Side-chain substitutions in a minibinder against an HPt domain-containing protein

The site on this HPt domain-containing protein, from the Terrabacteria group, posed a problem of mixed chemistry. Its largely helical surface set leucine, valine and aromatic side chains among lysines, glutamates and neutral polar groups, so a binder had to cover nonpolar surface without leaving buried polar atoms unpaired. All structures and changes in binding described here came from computation, not experiment.

Target sequence: MGKYFDYKVAMSYLGGLDSLFRKVAGSFLEEYTDFDLKVKKALVEEEASAKDYMNSKLYALLHTLKGITLNLGFKQLYDELLPILASLKSGNYEKEKIASVLNTFDASFKELKEFIF

Starting minibinder, 65 residues: MPAEDAIKELVELFDEFEDDEYFDPFLKKLRDAIIEIIRENPGDEELFEILVKIFKQYYERYYED

Computed backbone of the complex, before any changes:
């Protein structure tokens, strides 16, 4: 059980079903390999335009990630995403917190990958 | 619940939101994973009920905001 990935938390949301977890984790590891790049690109583009959150790719990326985190046992990542998503809804770009979330994402991704492989 | 009823619930819920411009692509991945497990475990109706519940809980958490 690592610092960023908690299998017991994941099982509490996935009904204790390891086979479901492994399918979901596999899909996540495949789809989210370039997530850091997508977030950084969206942040640069949207910082200049001050987009409303409903039309923000940055908000959509982070909101989707928050939805997945508990199913994968990423409790710290979930906790860090909540205030950032609230700030983005108010039009506030908290760049230092977003950078911290990307570090937590990278650590969480690495621990999940090591658990699967 | 029977496998065909479980799959129908997952497909019908998904179809309501498939055309949404900001649709969550991971919701589709989760649904497909669940359907795969249903087909791998024919006749395990208690499992199917658990799987449908997991999908609906994820759906509710994602769309509460």
């Amino acid at each position: 059980m690592g610092k960023y990935f908690d299998y017991k938390v994941a099982m509490s949301y996935l009904g204790g079903l390891d086979s479901l977890f492994r399918k979901v984790a596999g899909s996540f590891l495949e789809e989210y390999t370039d997530f850091d790049l997508k977030v950084k690109k969206a942040l640069v583009e949207e910082e200049a335009s001050a987009k409303d959150y409903m039309n923000s790719k940055l908000y959509a990326l982070l909101h989707t990630l928050k939805g997945i985190t508990l199913n994968l046992g990423f409790k710290q990542l979930y906790d860090e995403l909540l205030p950032i998503l609230a700030s983005l809804k108010s039009g506030n770009y908290e760049k230092e917190k977003i950078a911290s979330v990307l570090n937590t994402f990278d650590a969480s991704f690495k621990e999940l990958k090591e658990f699967i492989f | 619940m029977p496998a065909e009823d479980a799959i129908k619930e997952l497909v019908e819920l998904f179809d309501e939101f498939e055309d949404d411009e900001y649709f969550d692509p991971f919701l589709k991945k989760l649904r497909d994973a669940i359907i795969e497990i249903i087909r791998e475990n024919p006749g395990d109706e208690e499992l199917f009920e658990i799987l449908v519940k997991i999908f609906k809980q994820y759906y509710e958490r994602y769309y509460e905001d």

1. Phe23Ser + Leu30Phe raised predicted affinity over the starting design and became the running best. In the binder's second helix, Leu30 had only grazed the target, whereas Phe30 packed against target Leu14, Val24 and Asn71. Binder position 23 made no stable contact in either form. The larger ring probably filled nonpolar space better, although the two substitutions were not tested apart.

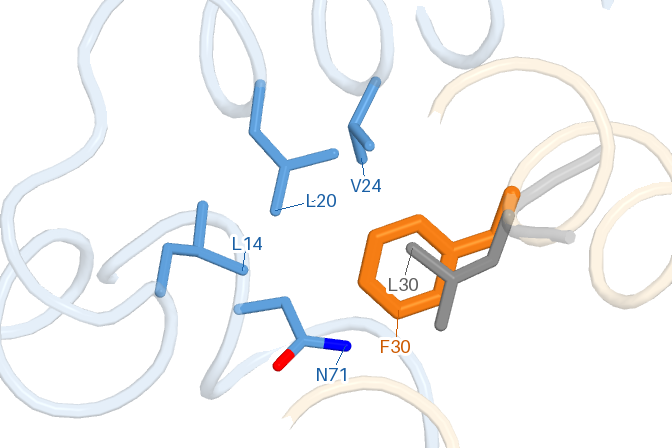
Leu30Phe, with the old side chain gray, the new one orange, and target Leu14, Leu20, Val24 and Asn71 blue. Each close-up shows one of several predicted models, with close polar atoms joined by dashes; the discussion ignores those that don't recur across predictions.

2. With Leu47Val, computed binding went down, and the variant was set aside. Leu47, in the binder's third helix, had rested on Leu17 in a target loop. Valine, one carbon shorter, apparently could not reach it. Packing of binder Ile34 on target Leu20, and of binder Phe30 on target Asn71, also disappeared.

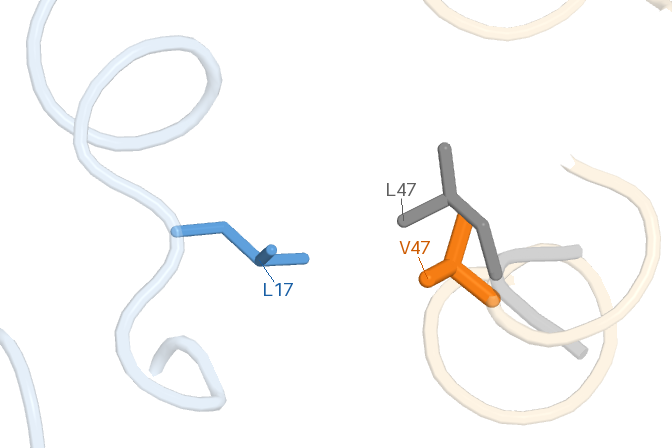
Leu47Val beside target Leu17.

3. Leu51Gly gave weaker predicted binding and was not kept. One helical turn from Leu47, this binder leucine had also covered target Leu17, and glycine left no side chain to do so. Glycine's flexibility may have destabilized the helix as well.

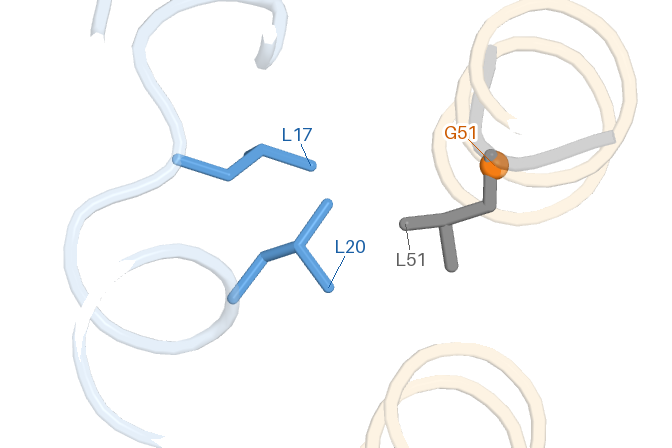
Leu51Gly with target Leu17 and Leu20.

4. Tyr22Phe + Phe26Arg was computed to be highly unfavorable and was discarded. Binder Tyr22, in a loop, had touched target Ala60 and hydrogen-bonded to the backbone of Asn55, while binder Phe26 had lain against target Val24, Ser27, Phe28 and Ile68. The variant could not be placed reliably on the target, so its contacts were unknown. A charge in that mostly nonpolar patch was a plausible cause, but the missing tyrosine hydroxyl could have contributed.

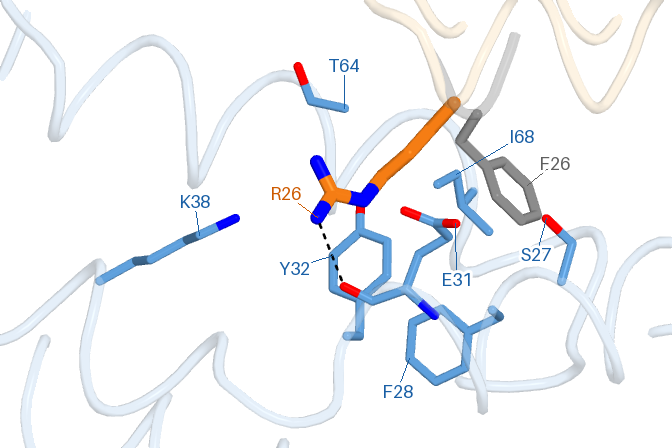
Phe26Arg with target residues including Ser27, Phe28, Glu31, Tyr32 and Ile68.

5. Predicted affinity fell with Phe30Leu + Glu40Leu, leaving the running best unchanged. The restored Leu30 again made only marginal contact, and Leu40 could not replace the salt bridge from binder Glu40 to target Lys23. Binder Lys29 also lost its salt bridge to target Glu31. Poorer packing, lost charge pairing or both could have been responsible.

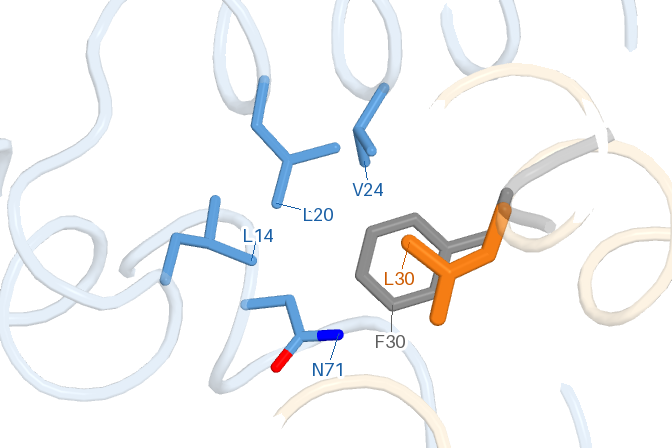
Phe30Leu among target Leu14, Leu20, Val24 and Asn71.

6. Asp24Lys + Asp65Asn was superior by the score, and both substitutions were carried forward. At the binder's C terminus, Asp65 had brushed target Lys89, whereas Asn65 hydrogen-bonded through its backbone to target Lys66. Binder Lys24 gave up the aspartate's contact with target Thr64. Elsewhere, binder Tyr22 reached target Leu61, and binder Lys29 paired with target Glu30. The gain could not be assigned to either substitution alone.

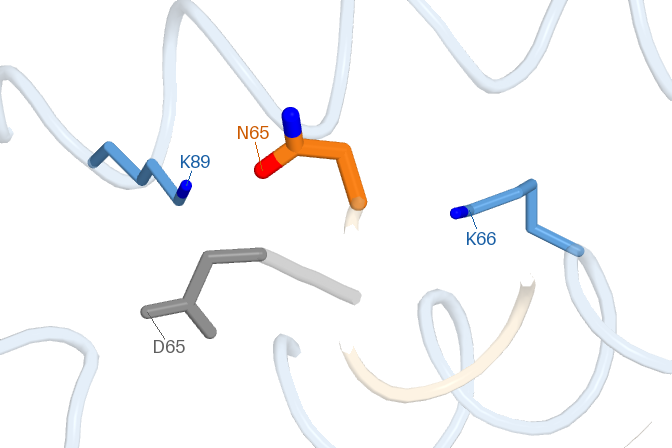
Asp65Asn near target Lys66 and Lys89.

7. Arg61Val lowered computed binding, so arginine stayed. From the binder's third helix, Arg61 had leaned on target Tyr13 and hydrogen-bonded to Asn71. Valine offered only a backbone hydrogen bond to target Lys66. Binder Gln57 picked up the contact with Tyr13, but this apparently did not make up for the loss of a long, polar side chain.

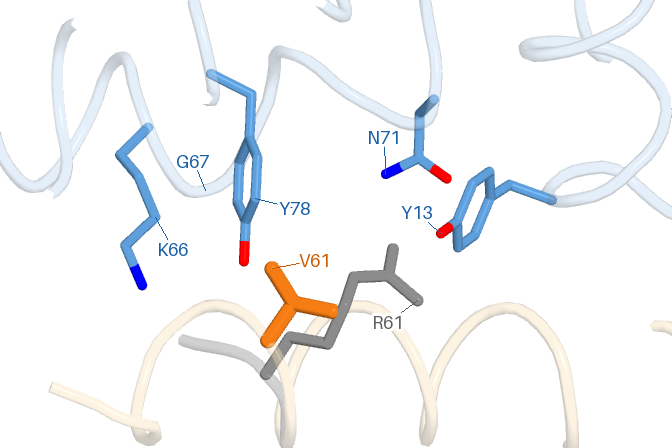
Arg61Val with target Tyr13, Lys66, Gly67, Asn71 and Tyr78.

8. For Ile37Tyr, predicted binding was weaker, and the variant was dropped. Ile37, in the binder's second helix, had packed against target Leu20 and Lys23, while tyrosine lay against Leu17 and Ser19 instead. Binder Phe30 lost contact with target Leu20, as did binder Leu51 with target Leu17, suggesting that the bulky ring disturbed neighboring packing.

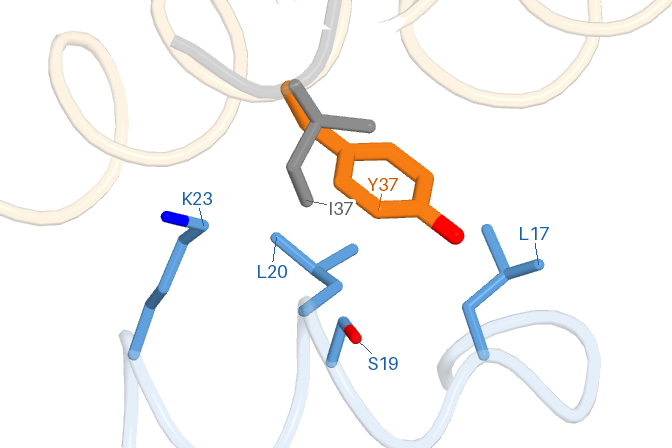
Ile37Tyr alongside target Leu17, Ser19, Leu20 and Lys23.

9. Arg61Thr + Asn65Tyr was inferior by the score and was not retained. Like valine, Thr61 traded the contacts with target Tyr13 and Asn71 for a backbone hydrogen bond to Lys66. Binder Tyr65 lost the asparagine's backbone bond and only skimmed the surface. The result fitted a preference for arginine at position 61, though the tyrosine may have carried its own cost.

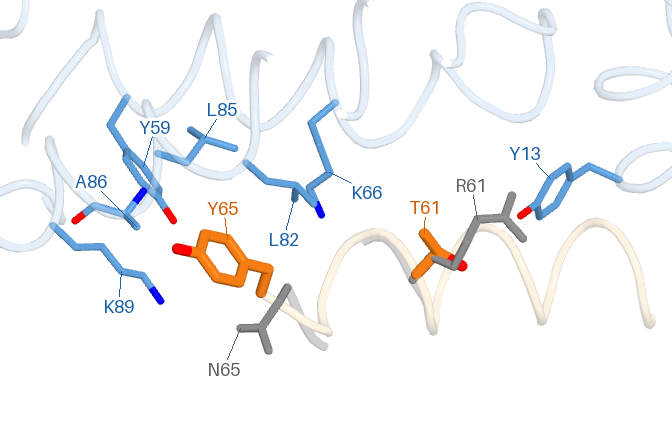
Arg61Thr + Asn65Tyr with target residues including Tyr13, Tyr59, Lys66 and Lys89.

10. Phe30His made predicted affinity fall sharply, and phenylalanine was kept. Histidine still touched target Leu20 and Val24 but no longer reached Leu14. The change in contacts was modest for so large a penalty, which more likely reflected the cost of burying a polar ring among aliphatic side chains.

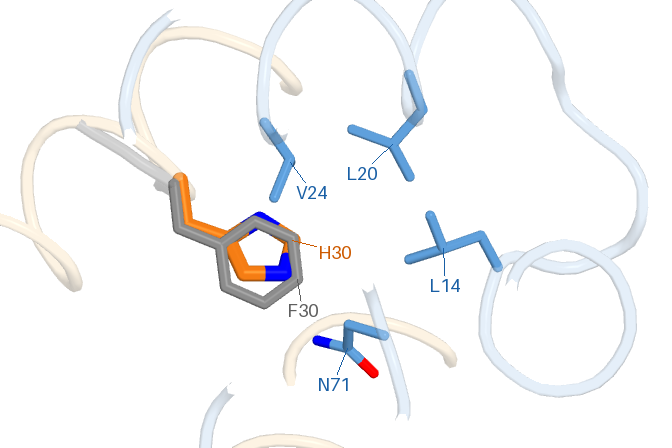
Phe30His with target Leu14, Leu20, Val24 and Asn71.

11. Computed binding went up with Tyr62Val, which became the running best. Tyr62, late in the binder's third helix, had packed against target His63 and hydrogen-bonded to Thr64, whereas valine scarcely met His63. However, binder Ser23 now hydrogen-bonded to target Thr64, and the backbone of binder Glu64 to target His63. Removing the ring may have let these groups settle into place, outweighing a lost salt bridge between binder Lys29 and target Glu30.

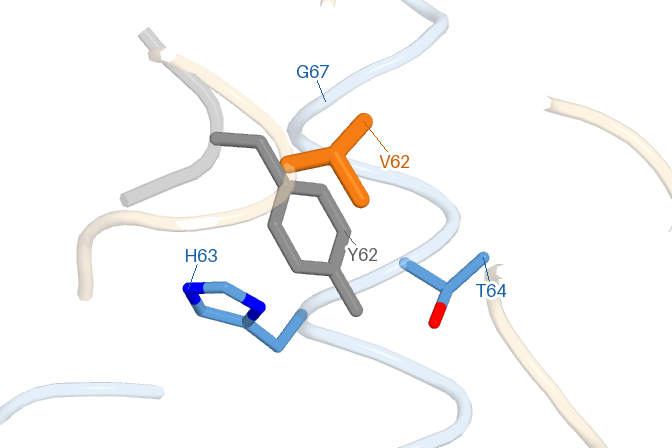
Tyr62Val beside target His63, Thr64 and Gly67.

12. Arg61Trp was computed to be unfavorable and was rejected. The indole spread over target Lys66, Gly67 and Tyr78, but arginine's hydrogen bond to target Asn71 was gone, as was the bond from binder Glu64 to target His63. Added packing seemed a poor exchange for these polar interactions.

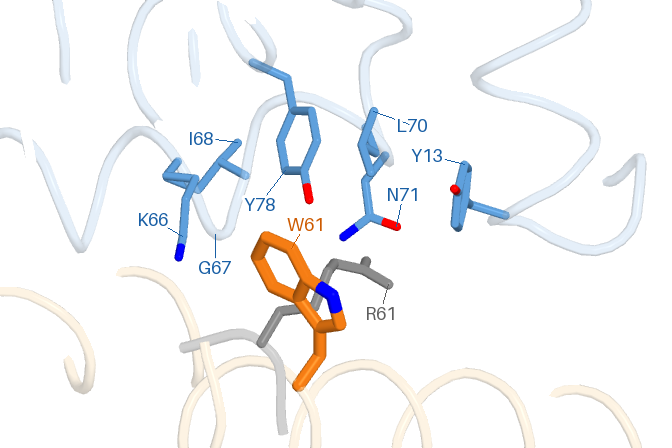
Arg61Trp with target residues including Lys66, Gly67, Asn71 and Tyr78.

13. Ile37Thr + Gln57Glu gave stronger predicted binding, and the pair entered the running best. Thr37 only lightly touched target Ser19, Leu20 and Lys23, where isoleucine had packed against the latter two. Binder position 57 had no lasting contact before or after, and binder Glu36 lost a salt bridge to target Lys23. The contacts did not explain the gain.

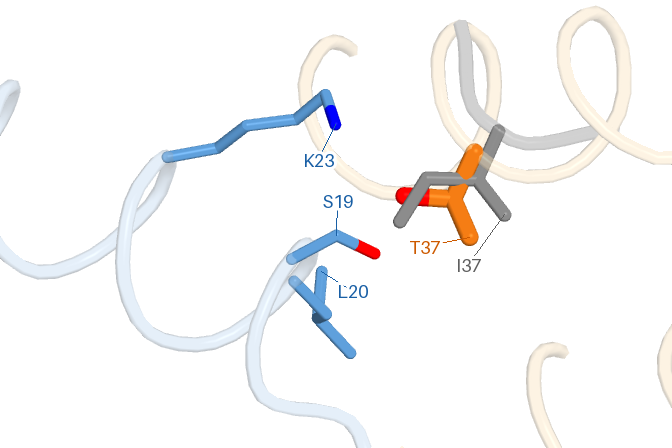
Ile37Thr near target Ser19, Leu20 and Lys23.

14. Val62Ala left predicted affinity essentially unchanged, so valine remained. In the running best, Val62 now sat against target Gly67, while alanine merely grazed His63. Binder Phe26 and Phe30 also shed some contacts without a clear penalty. Valine's own packing therefore appeared to contribute little.

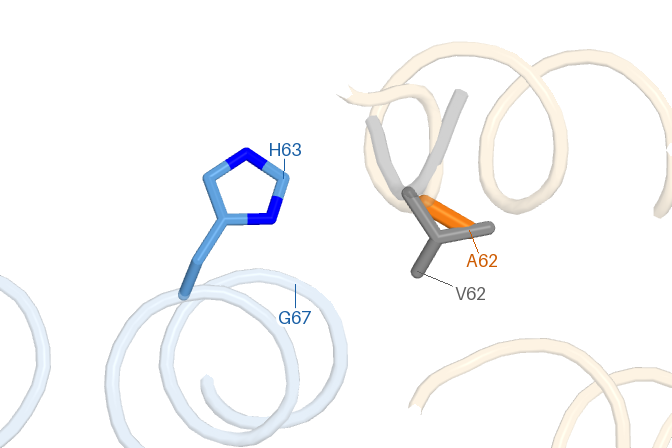
Val62Ala with target His63 and Gly67.

15. With Ala33Gly, computed binding went down steeply, and alanine was retained. Its methyl group, in the binder's second helix, had pressed against target Lys23, whereas glycine hardly reached Leu20 or Lys23. Binder Ser23 also lost its hydrogen bond to target Thr64. The substitution probably both removed a close fit and loosened the helix carrying Phe26 and Phe30.

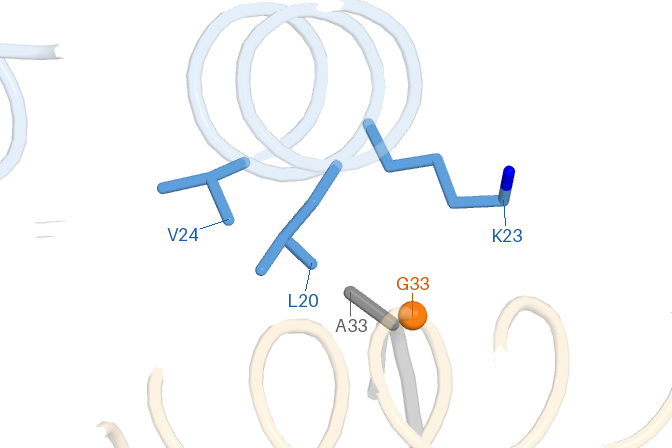
Ala33Gly beside target Leu20, Lys23 and Val24.

16. Tyr58Ala + Val62Met was about level by the score and was not adopted. Ala58 gave up the tyrosine's packing on target Gly67 and Ile68, while Met62 lay against target His63 and Thr64 and made a backbone hydrogen bond to His63. Binder Tyr22 shifted from target Lys57 and Ala60 toward Glu31, Tyr32 and Asp34. Gains and losses may have cancelled, so Tyr58 was not shown to be dispensable by itself.

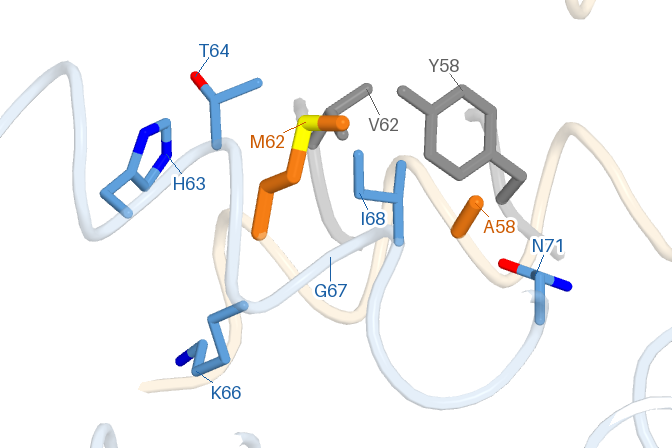
Tyr58Ala + Val62Met with target His63, Thr64, Lys66, Gly67, Ile68 and Asn71.

The best design overall was variant 13, whose predicted binding was far stronger than that of the start. It carried Phe23Ser + Asp24Lys + Leu30Phe + Ile37Thr + Gln57Glu + Tyr62Val + Asp65Asn, and its interface was modelled with confidence.

Final sequence: MPAEDAIKELVELFDEFEDDEYSKPFLKKFRDAIIETIRENPGDEELFEILVKIFKEYYERVYEN

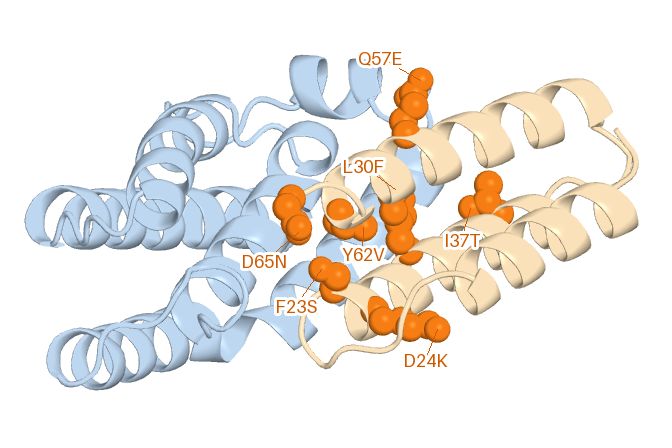
The final complex, with the target pale blue, the binder pale orange, and side chains that differ from the start as orange spheres.

Against this target, the predictions favored a nonpolar core: binder Phe26 against target Val24, Phe28 and Ile68, binder Phe30 beside it on Val24, and binder Ala33 close against target Lys23. Leucines at binder positions 47 and 51 supplied the reach to cover target Leu17. Around that core, the predictions favored arginine at binder position 61, hydrogen-bonded to target Asn71. The best design also kept binder Tyr22 on target Ala60 and Leu61, and binder Glu40 paired with target Lys23, though neither was tested alone. Position 62 did better with valine than tyrosine and tolerated alanine, while position 37 accepted threonine as part of a pair.

The predictions argued against glycine at binder positions 33 and 51, shortening Leu47, a polar ring at 30, a bulky ring at 37 and replacing Arg61. On the evidence of one paired variant, they also disfavored a charged side chain at position 26.